# Nanobody changes along a strand and helix of phosphomannomutase

A histidine on a strand of Pseudomonas phosphomannomutase offers a binder two things at once: a ring to lean against and a backbone to pair with. The nanobody studied here meets both that strand and a neighboring helix. All structures and binding outcomes here come from computation, not experiment.

Target sequence: MNTSKLLVERIGLFPSSGNIHVEVHDSTHVIERIQVLYADNSLDSDASGAGFSMVFADWRFKLQVSDPLSVCLCVESRGDSQFMQVKTAELLANICGTEERP

Starting nanobody: QLQLVESGGGLVQAGGSMRLSCAASGTIDNALMGWHRQAPGKQRELVARIFQGTIFYDDSVKGRFTISRDNTKNTVYLQMNSLKVEDTAVYYCAALPIRAGSFSYVRQYWGQGTQVTVSS

Co-folded model of the target and the binder:
Amino acid sequence: MNTSKLLVERIGLFPSSGNIHVEVHDSTHVIERIQVLYADNSLDSDASGAGFSMVFADWRFKLQVSDPLSVCLCVESRGDSQFMQVKTAELLANICGTEERP
Amino acid sequence: QLQLVESGGGLVQAGGSMRLSCAASGTIDNALMGWHRQAPGKQRELVARIFQGTIFYDDSVKGRFTISRDNTKNTVYLQMNSLKVEDTAVYYCAALPIRAGSFSYVRQYWGQGTQVTVSS
């Protein structure tokens, strides 16, 4: 009985990056670029305020404008904190991206 | 502030090999490291990146290029084999430091680049 309850309580947990503030050159352009970059692989997406969220099989993220030169990212994964960290790093690299000048 | 210095570029014949190095001024233990390139008249593109044992390669370089890191020297490498004329570009090292257990504020650092020229 206690084993079944513990399993149910743990199944609902999503490791989270928390809110990450990211410096960018143009927050609106970043939102649009990331939305296009990830659209083909998403299971669901939703526009929300000055940003969007996307859902994938084992993870999801939300990206929003904080101001013209910054965005806020939050990443969650199913069960695996290491997987969440890897996806967060991937998103951060794409947000800071190859399309910006050095 | 993290500084990155690329080296190892130069002129090489098609089919040849070359190893690029990127020396960081501080620890890269918890950094996403990558190599990008910019060919004349083109936009900069990602070539390879490495984070915690996860590695990505652009399709154009898979099987030919290998990214690796030596954390004791704070250095990242790009081994380039079977080079083609279309690999000619300025190669840039990029670093995205990620504090262990914290992502509250993030920025990316770039090197100044090293030229790779592949002649036919």

Numbering runs sequentially along each chain, not by an antibody scheme. The histidine is target H21, which forms backbone hydrogen bonds with S104 and V106 in the binder's CDR3 loop. Binder L32, F51, T54, L96, I98 and Q108 cover a helical face made of target V86, A89, L92, A93 and C96. Each mutant is compared with the parent sequence, meaning the best design so far.

## I to H at position 98

Q: Binder I98 rests against target A89. What does histidine do here?

A: The change is expected to hurt. No reliable pose emerges, but a polar ring plausibly suits this nonpolar patch less well than isoleucine.

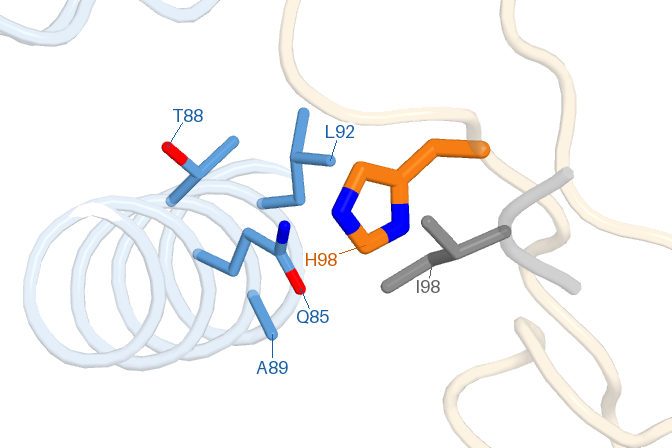
I to H at position 98, with the old side chain gray, the new one orange, and target Q85, T88, A89 and L92 blue. Each close-up shows one of several predicted models, with close polar atoms joined by dashes; the text counts only contacts that most of the models share.

## R to L at position 107

Q: R107 in CDR3 only grazes target E23. How does leucine compare?

A: It ranks lower. The mutant cannot be placed with confidence, so contacts offer no explanation.

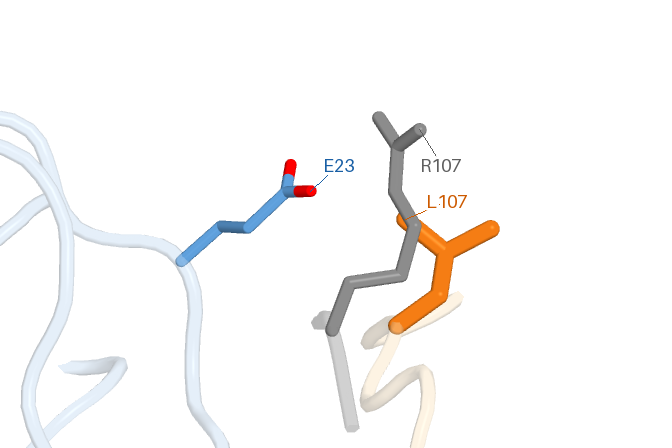
R to L at position 107, beside target E23.

## R to H at position 49

Q: R49 in CDR2 brushes target E90 and N94. What follows from a histidine?

A: This is predicted to diminish binding, and the pose becomes uncertain. Arginine's reach and positive charge may matter near acidic E90.

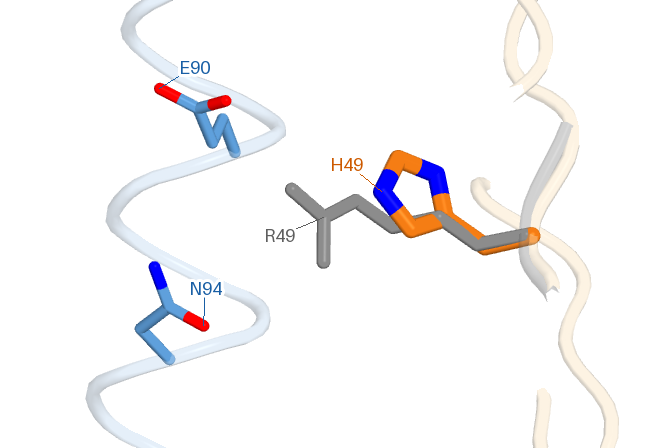
R to H at position 49, laid onto the parent's pose, with target E90 and N94.

## Q to Y at position 52, F to S at 103, S to H at 104

Q: Binder Q52 skims target Q82, Q85 and V86, while F103 grazes target H21 and S104 pairs with its backbone. What if they become tyrosine, serine and histidine?

A: The ranking hardly moves, and the parent sequence stays. In a shifted pose, binder H104 keeps the backbone bond. Packing appears on target V22, E23 and A93, while binder I98 leaves A89 and V106 leaves L92, so gains and losses may cancel.

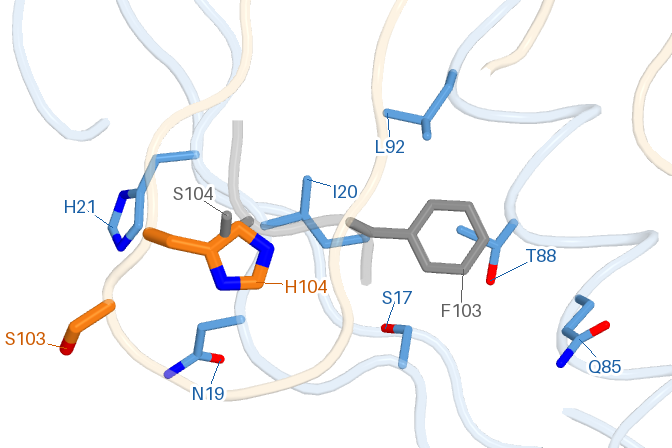
S to H at position 104 and F to S at 103, with target residues including N19, I20 and H21.

## Y to T at position 105

Q: Y105 in CDR3 lies across target H21 and E23. How does the smaller threonine fare?

A: It ranks about level and is not kept. It holds E23 but loses H21, while binder R49 gains target A93. The tyrosine ring appears dispensable.

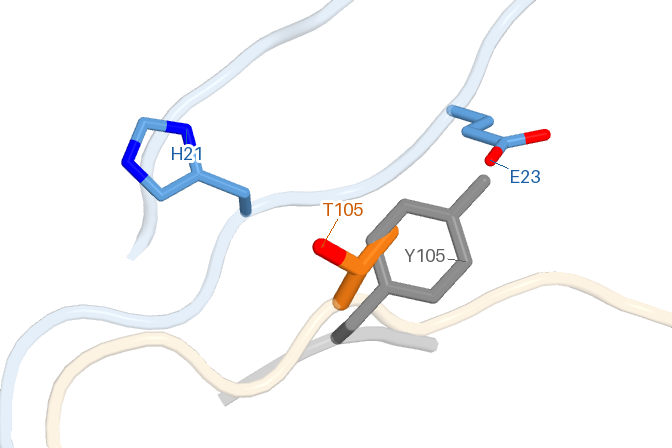
Y to T at position 105, with target H21 and E23.

## F to D at position 103

Q: Binder F103 makes only glancing contact with target H21. What happens with aspartate?

A: The change is computed to be favorable and enters the parent sequence. D103 only brushes target N19 and H21, but binder S104 adds a backbone bond to N19. Binder R49 and L96 gain helix contacts as V106 loses one. A small polar residue may let the loop lie better along the strand.

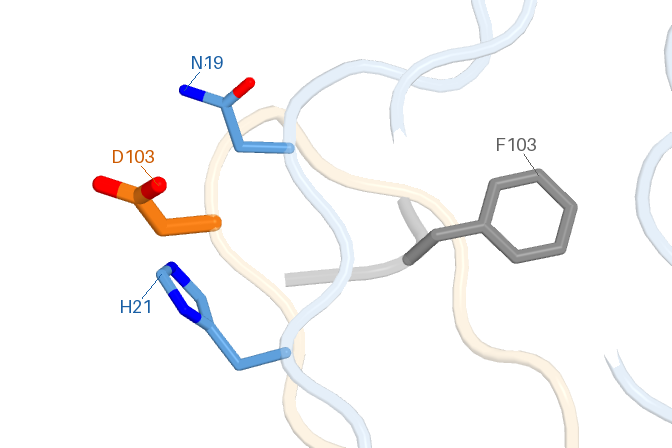
F to D at position 103 near target N19 and H21, with the old binder laid onto the new pose.

## S to G at position 102

Q: S102 in CDR3 lightly touches target G18 and N19. What does removing its side chain do?

A: Glycine is predicted to boost binding and is carried forward. It skims target S17, G18 and N19, and binder D103 now hydrogen-bonds to the backbone of N19. Glycine's conformational freedom probably eases this approach.

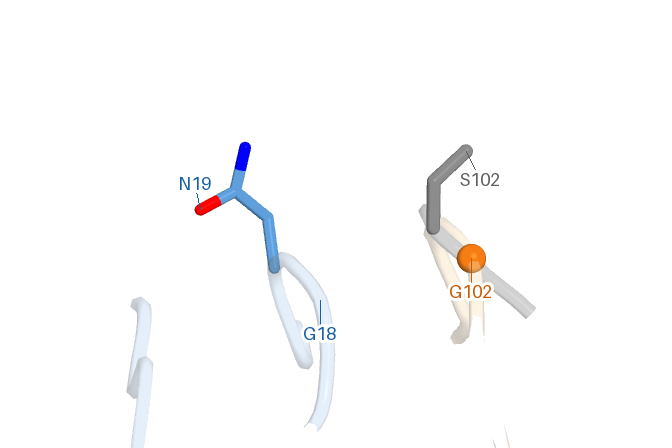
S to G at position 102, beside target G18 and N19.

## D to H at position 103

Q: Binder D103 leans on target N19 and bonds to its backbone. How does histidine compare?

A: It ranks far lower. The packing survives but the bond goes, as does one between binder Q52 and target Q85. Aspartate's compact, hydrogen-bond-accepting side chain seems to fit better than either ring tried here.

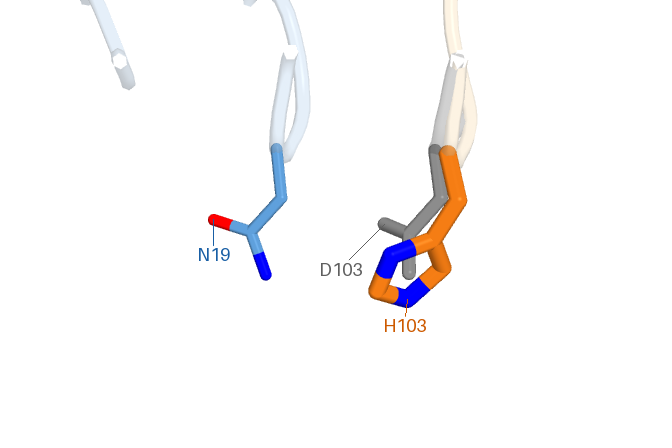
D to H at position 103, with target N19.

## L to W at position 32

Q: L32 in CDR1 sits against target A93. What comes of tryptophan?

A: It is expected to hurt badly. No dependable pose is found, and the large ring may simply lack room against the helix.

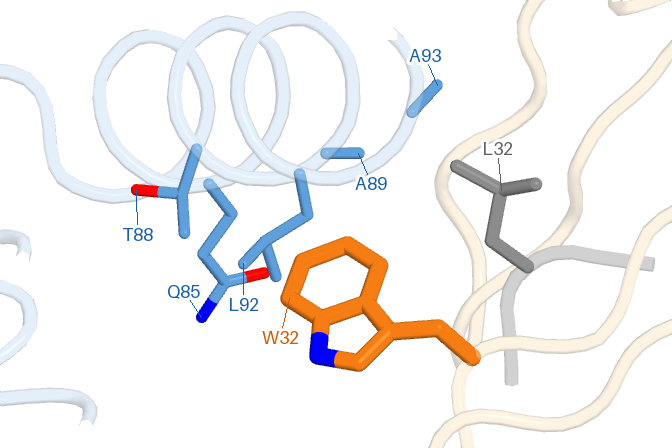
L to W at position 32, with target Q85, T88, A89, L92 and A93.

## Y to K at position 105

Q: Binder Y105 now rests on target H21. What does lysine bring?

A: The change is computed to be unfavorable. Lysine scarcely reaches target H21 and E23, although binder Q43 gains a hydrogen bond to target E100. Since threonine is tolerated, the cost may lie in packing against neither strand residue.

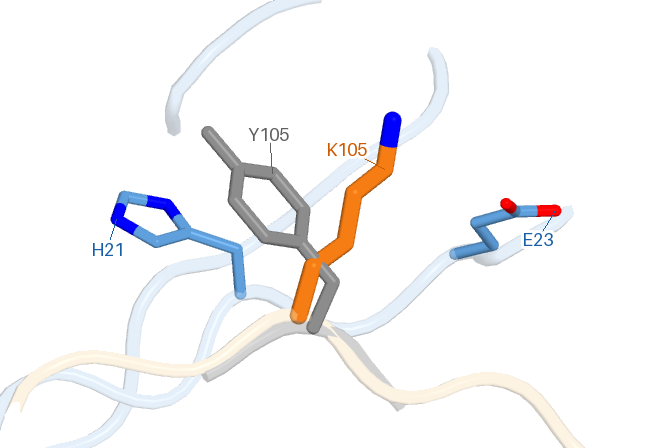
Y to K at position 105, near target H21 and E23.

## A to F at position 100

Q: A100 in CDR3 has no lasting contact with the target. What happens with phenylalanine?

A: The mutant ranks far higher and becomes the parent sequence. The ring nestles among target S17, M84, Q85 and T88. Binder G101 and G102 gain backbone bonds to target S17 and N19, respectively, while D103 gives up its bond to the N19 backbone. The ring likely fills a vacant hollow and steadies the loop.

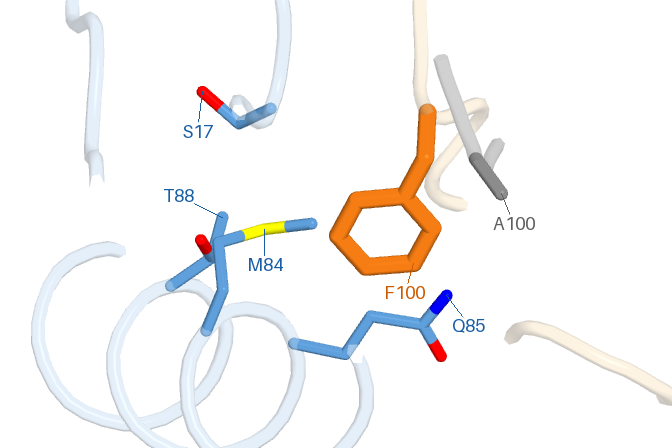
A to F at position 100, with target S17, M84, Q85 and T88.

## G to D at position 53

Q: G53 in CDR2 makes no consistent target contact. Does aspartate alter anything?

A: Predicted binding is about the same, so glycine stays. Aspartate finds no steady partner either, which may explain the indifference, though binder V106 loses a backbone bond to target E23.

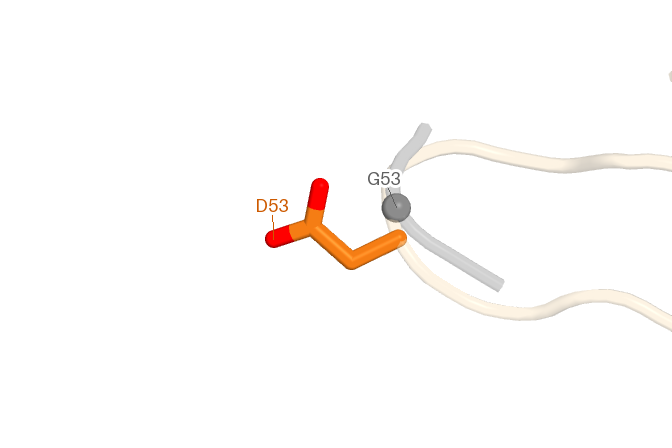
G to D at position 53, with no target residue close enough to draw.

## R to G at position 107

Q: Binder R107 now lies against target E23. What if glycine takes its place?

A: The change is computed to be neutral and is not adopted. That contact disappears, along with binder V106's backbone bond to E23. Arginine seems optional in this parent, so charge loss alone is a doubtful explanation for the earlier leucine result.

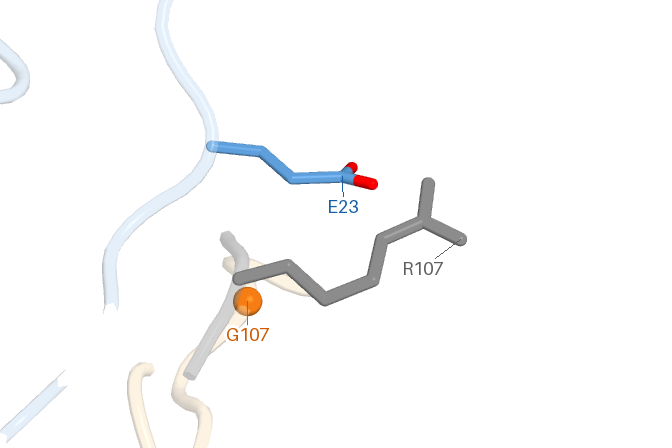
R to G at position 107, beside target E23.

## Q to M at position 52

Q: Q52 in CDR2 hydrogen-bonds to target Q85. How does methionine fare?

A: The two rank about equally, and glutamine remains. Methionine lies against target Q82 and Q85, perhaps making up in packing for the lost bond.

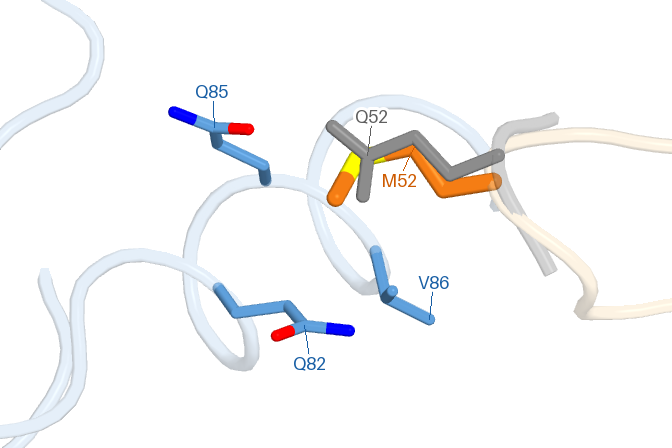
Q to M at position 52, with target Q82, Q85 and V86.

## G to D at position 53, L to I at 96, S to Q at 104

Q: Binder G53 lacks a steady partner, L96 touches target L92 and C96, and S104 pairs with the backbone of target N19 and H21. What do aspartate, isoleucine and glutamine do together?

A: They are expected to help, and all three are kept. D53 grazes target Q82, while I96 and Q104 preserve the earlier contacts. Binder framework R44 parts from target R101, possibly relieving repulsion between positive charges. No single change can take the credit, though aspartate alone appears neutral.

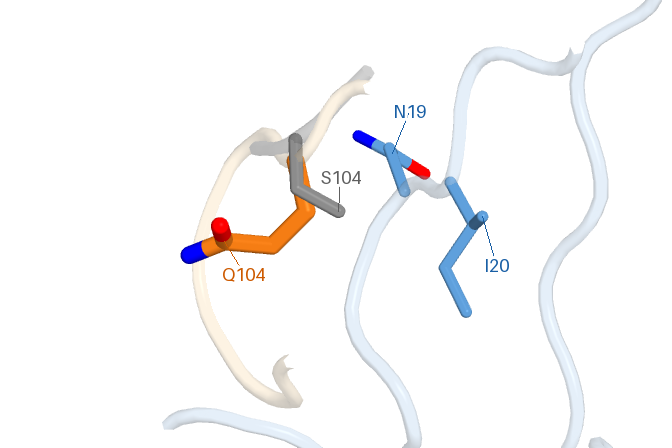
S to Q at position 104, with target N19 and I20.

## R to K at position 107

Q: Binder R107 now both touches target E23 and forms a salt bridge with it. What does lysine do?

A: The ranking holds steady, and arginine stays. Lysine keeps both interactions, presumably because it is also long and positive. Binder Q52 adds a hydrogen bond to target Q82.

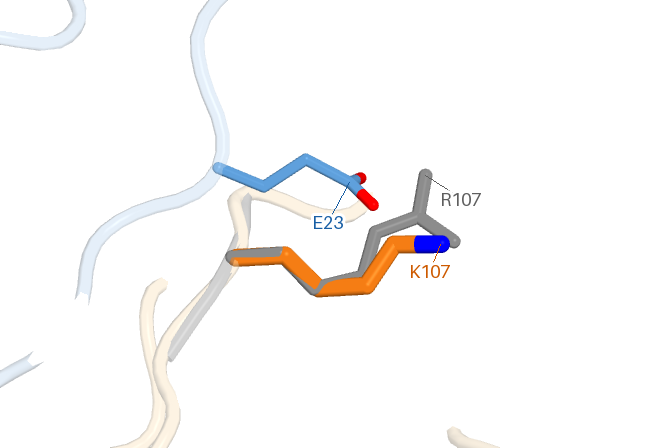
R to K at position 107, with target E23.

## L to K at position 32

Q: Binder L32 still meets target A93. How does lysine compare?

A: It is predicted to diminish binding. Lysine reaches target A89 and A93, and some contacts form elsewhere, but binder G102 and D103 lose bonds to target N19 and H21, respectively. A charge is probably ill suited to these nonpolar alanines.

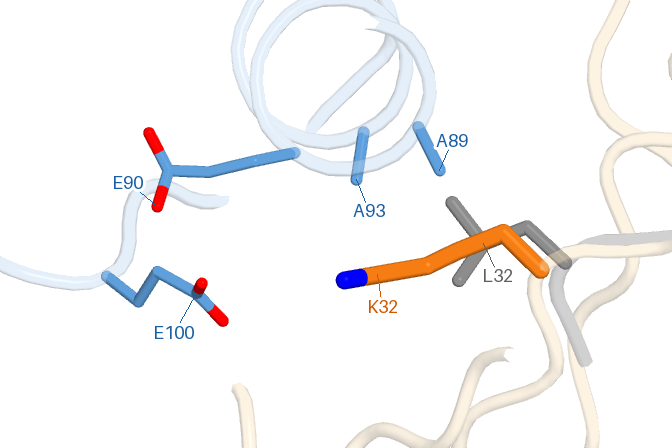
L to K at position 32, with target A89, E90, A93 and E100.

## I to V at position 98, R to M at 99, V to L at 106

Q: Binder I98 covers target A89 and L92, and R99 grazes target I20. Binder V106 touches target I20 and V22 and pairs with the backbone of H21 and E23. What follows from valine, methionine and leucine?

A: The mutant ranks lower. V98 loses A89, M99 merely brushes target S17, and L106 gains L92 but drops the E23 bond. Binder I96, D103 and R107 also lose contacts, while H36, Q104 and W110 gain some. The packing between strand and helix may be disturbed, but no change can be singled out.

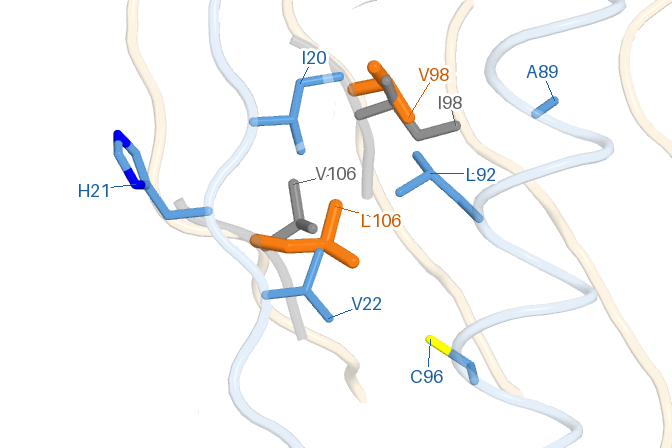
V to L at position 106 and I to V at 98, with target I20, H21, V22, A89, L92 and C96.

## Q to G at position 52

Q: Binder Q52 retains its hydrogen bond to target Q85. What happens with glycine?

A: Little difference is predicted, and the parent sequence stands. Glycine makes no lasting contact, suggesting that this bond contributes little.

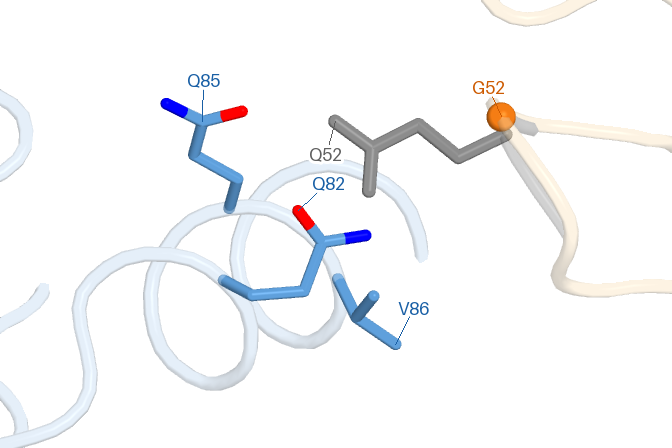
Q to G at position 52, with target Q82, Q85 and V86.

## What this target wants from a binder

The best design ranks far higher than the start and has a confidently predicted interface. It carries D53, I96, F100, G102, D103 and Q104.

Final nanobody: QLQLVESGGGLVQAGGSMRLSCAASGTIDNALMGWHRQAPGKQRELVARIFQDTIFYDDSVKGRFTISRDNTKNTVYLQMNSLKVEDTAVYYCAAIPIRFGGDQYVRQYWGQGTQVTVSS

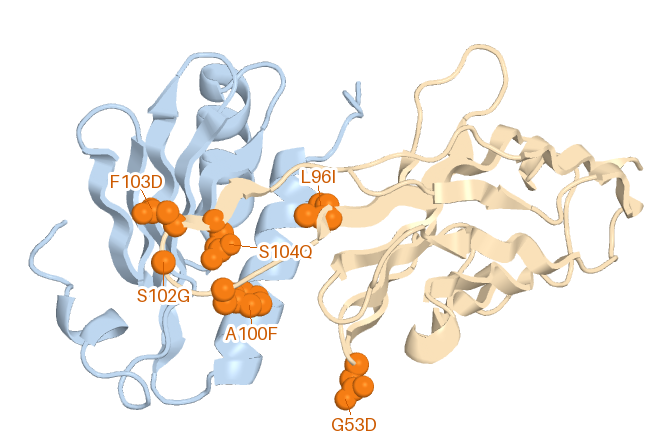
The final complex, with the target pale blue, the binder pale orange and side chains that differ from the start as orange spheres.

The predictions favor a CDR3 whose backbone, at positions 101, 102, 104 and 106, pairs with target S17, N19, H21 and E23. Flexible glycine at 102 and compact aspartate at 103 appear to support that pairing. The largest predicted gain comes from phenylalanine at 100, between target S17 and the helix.

Against the helix, the favored design keeps nonpolar binder L32, F51, I96 and I98, with R49 alongside, while V106 covers target I20 and V22 on the strand. Binder positions 52 and 53 look permissive, 105 accepts threonine, and 107 accepts lysine or glycine.

The predictions argue against tryptophan or lysine at binder position 32, histidine at 49, 98 or 103, lysine at 105, leucine at 107, and the combination of V98, M99 and L106.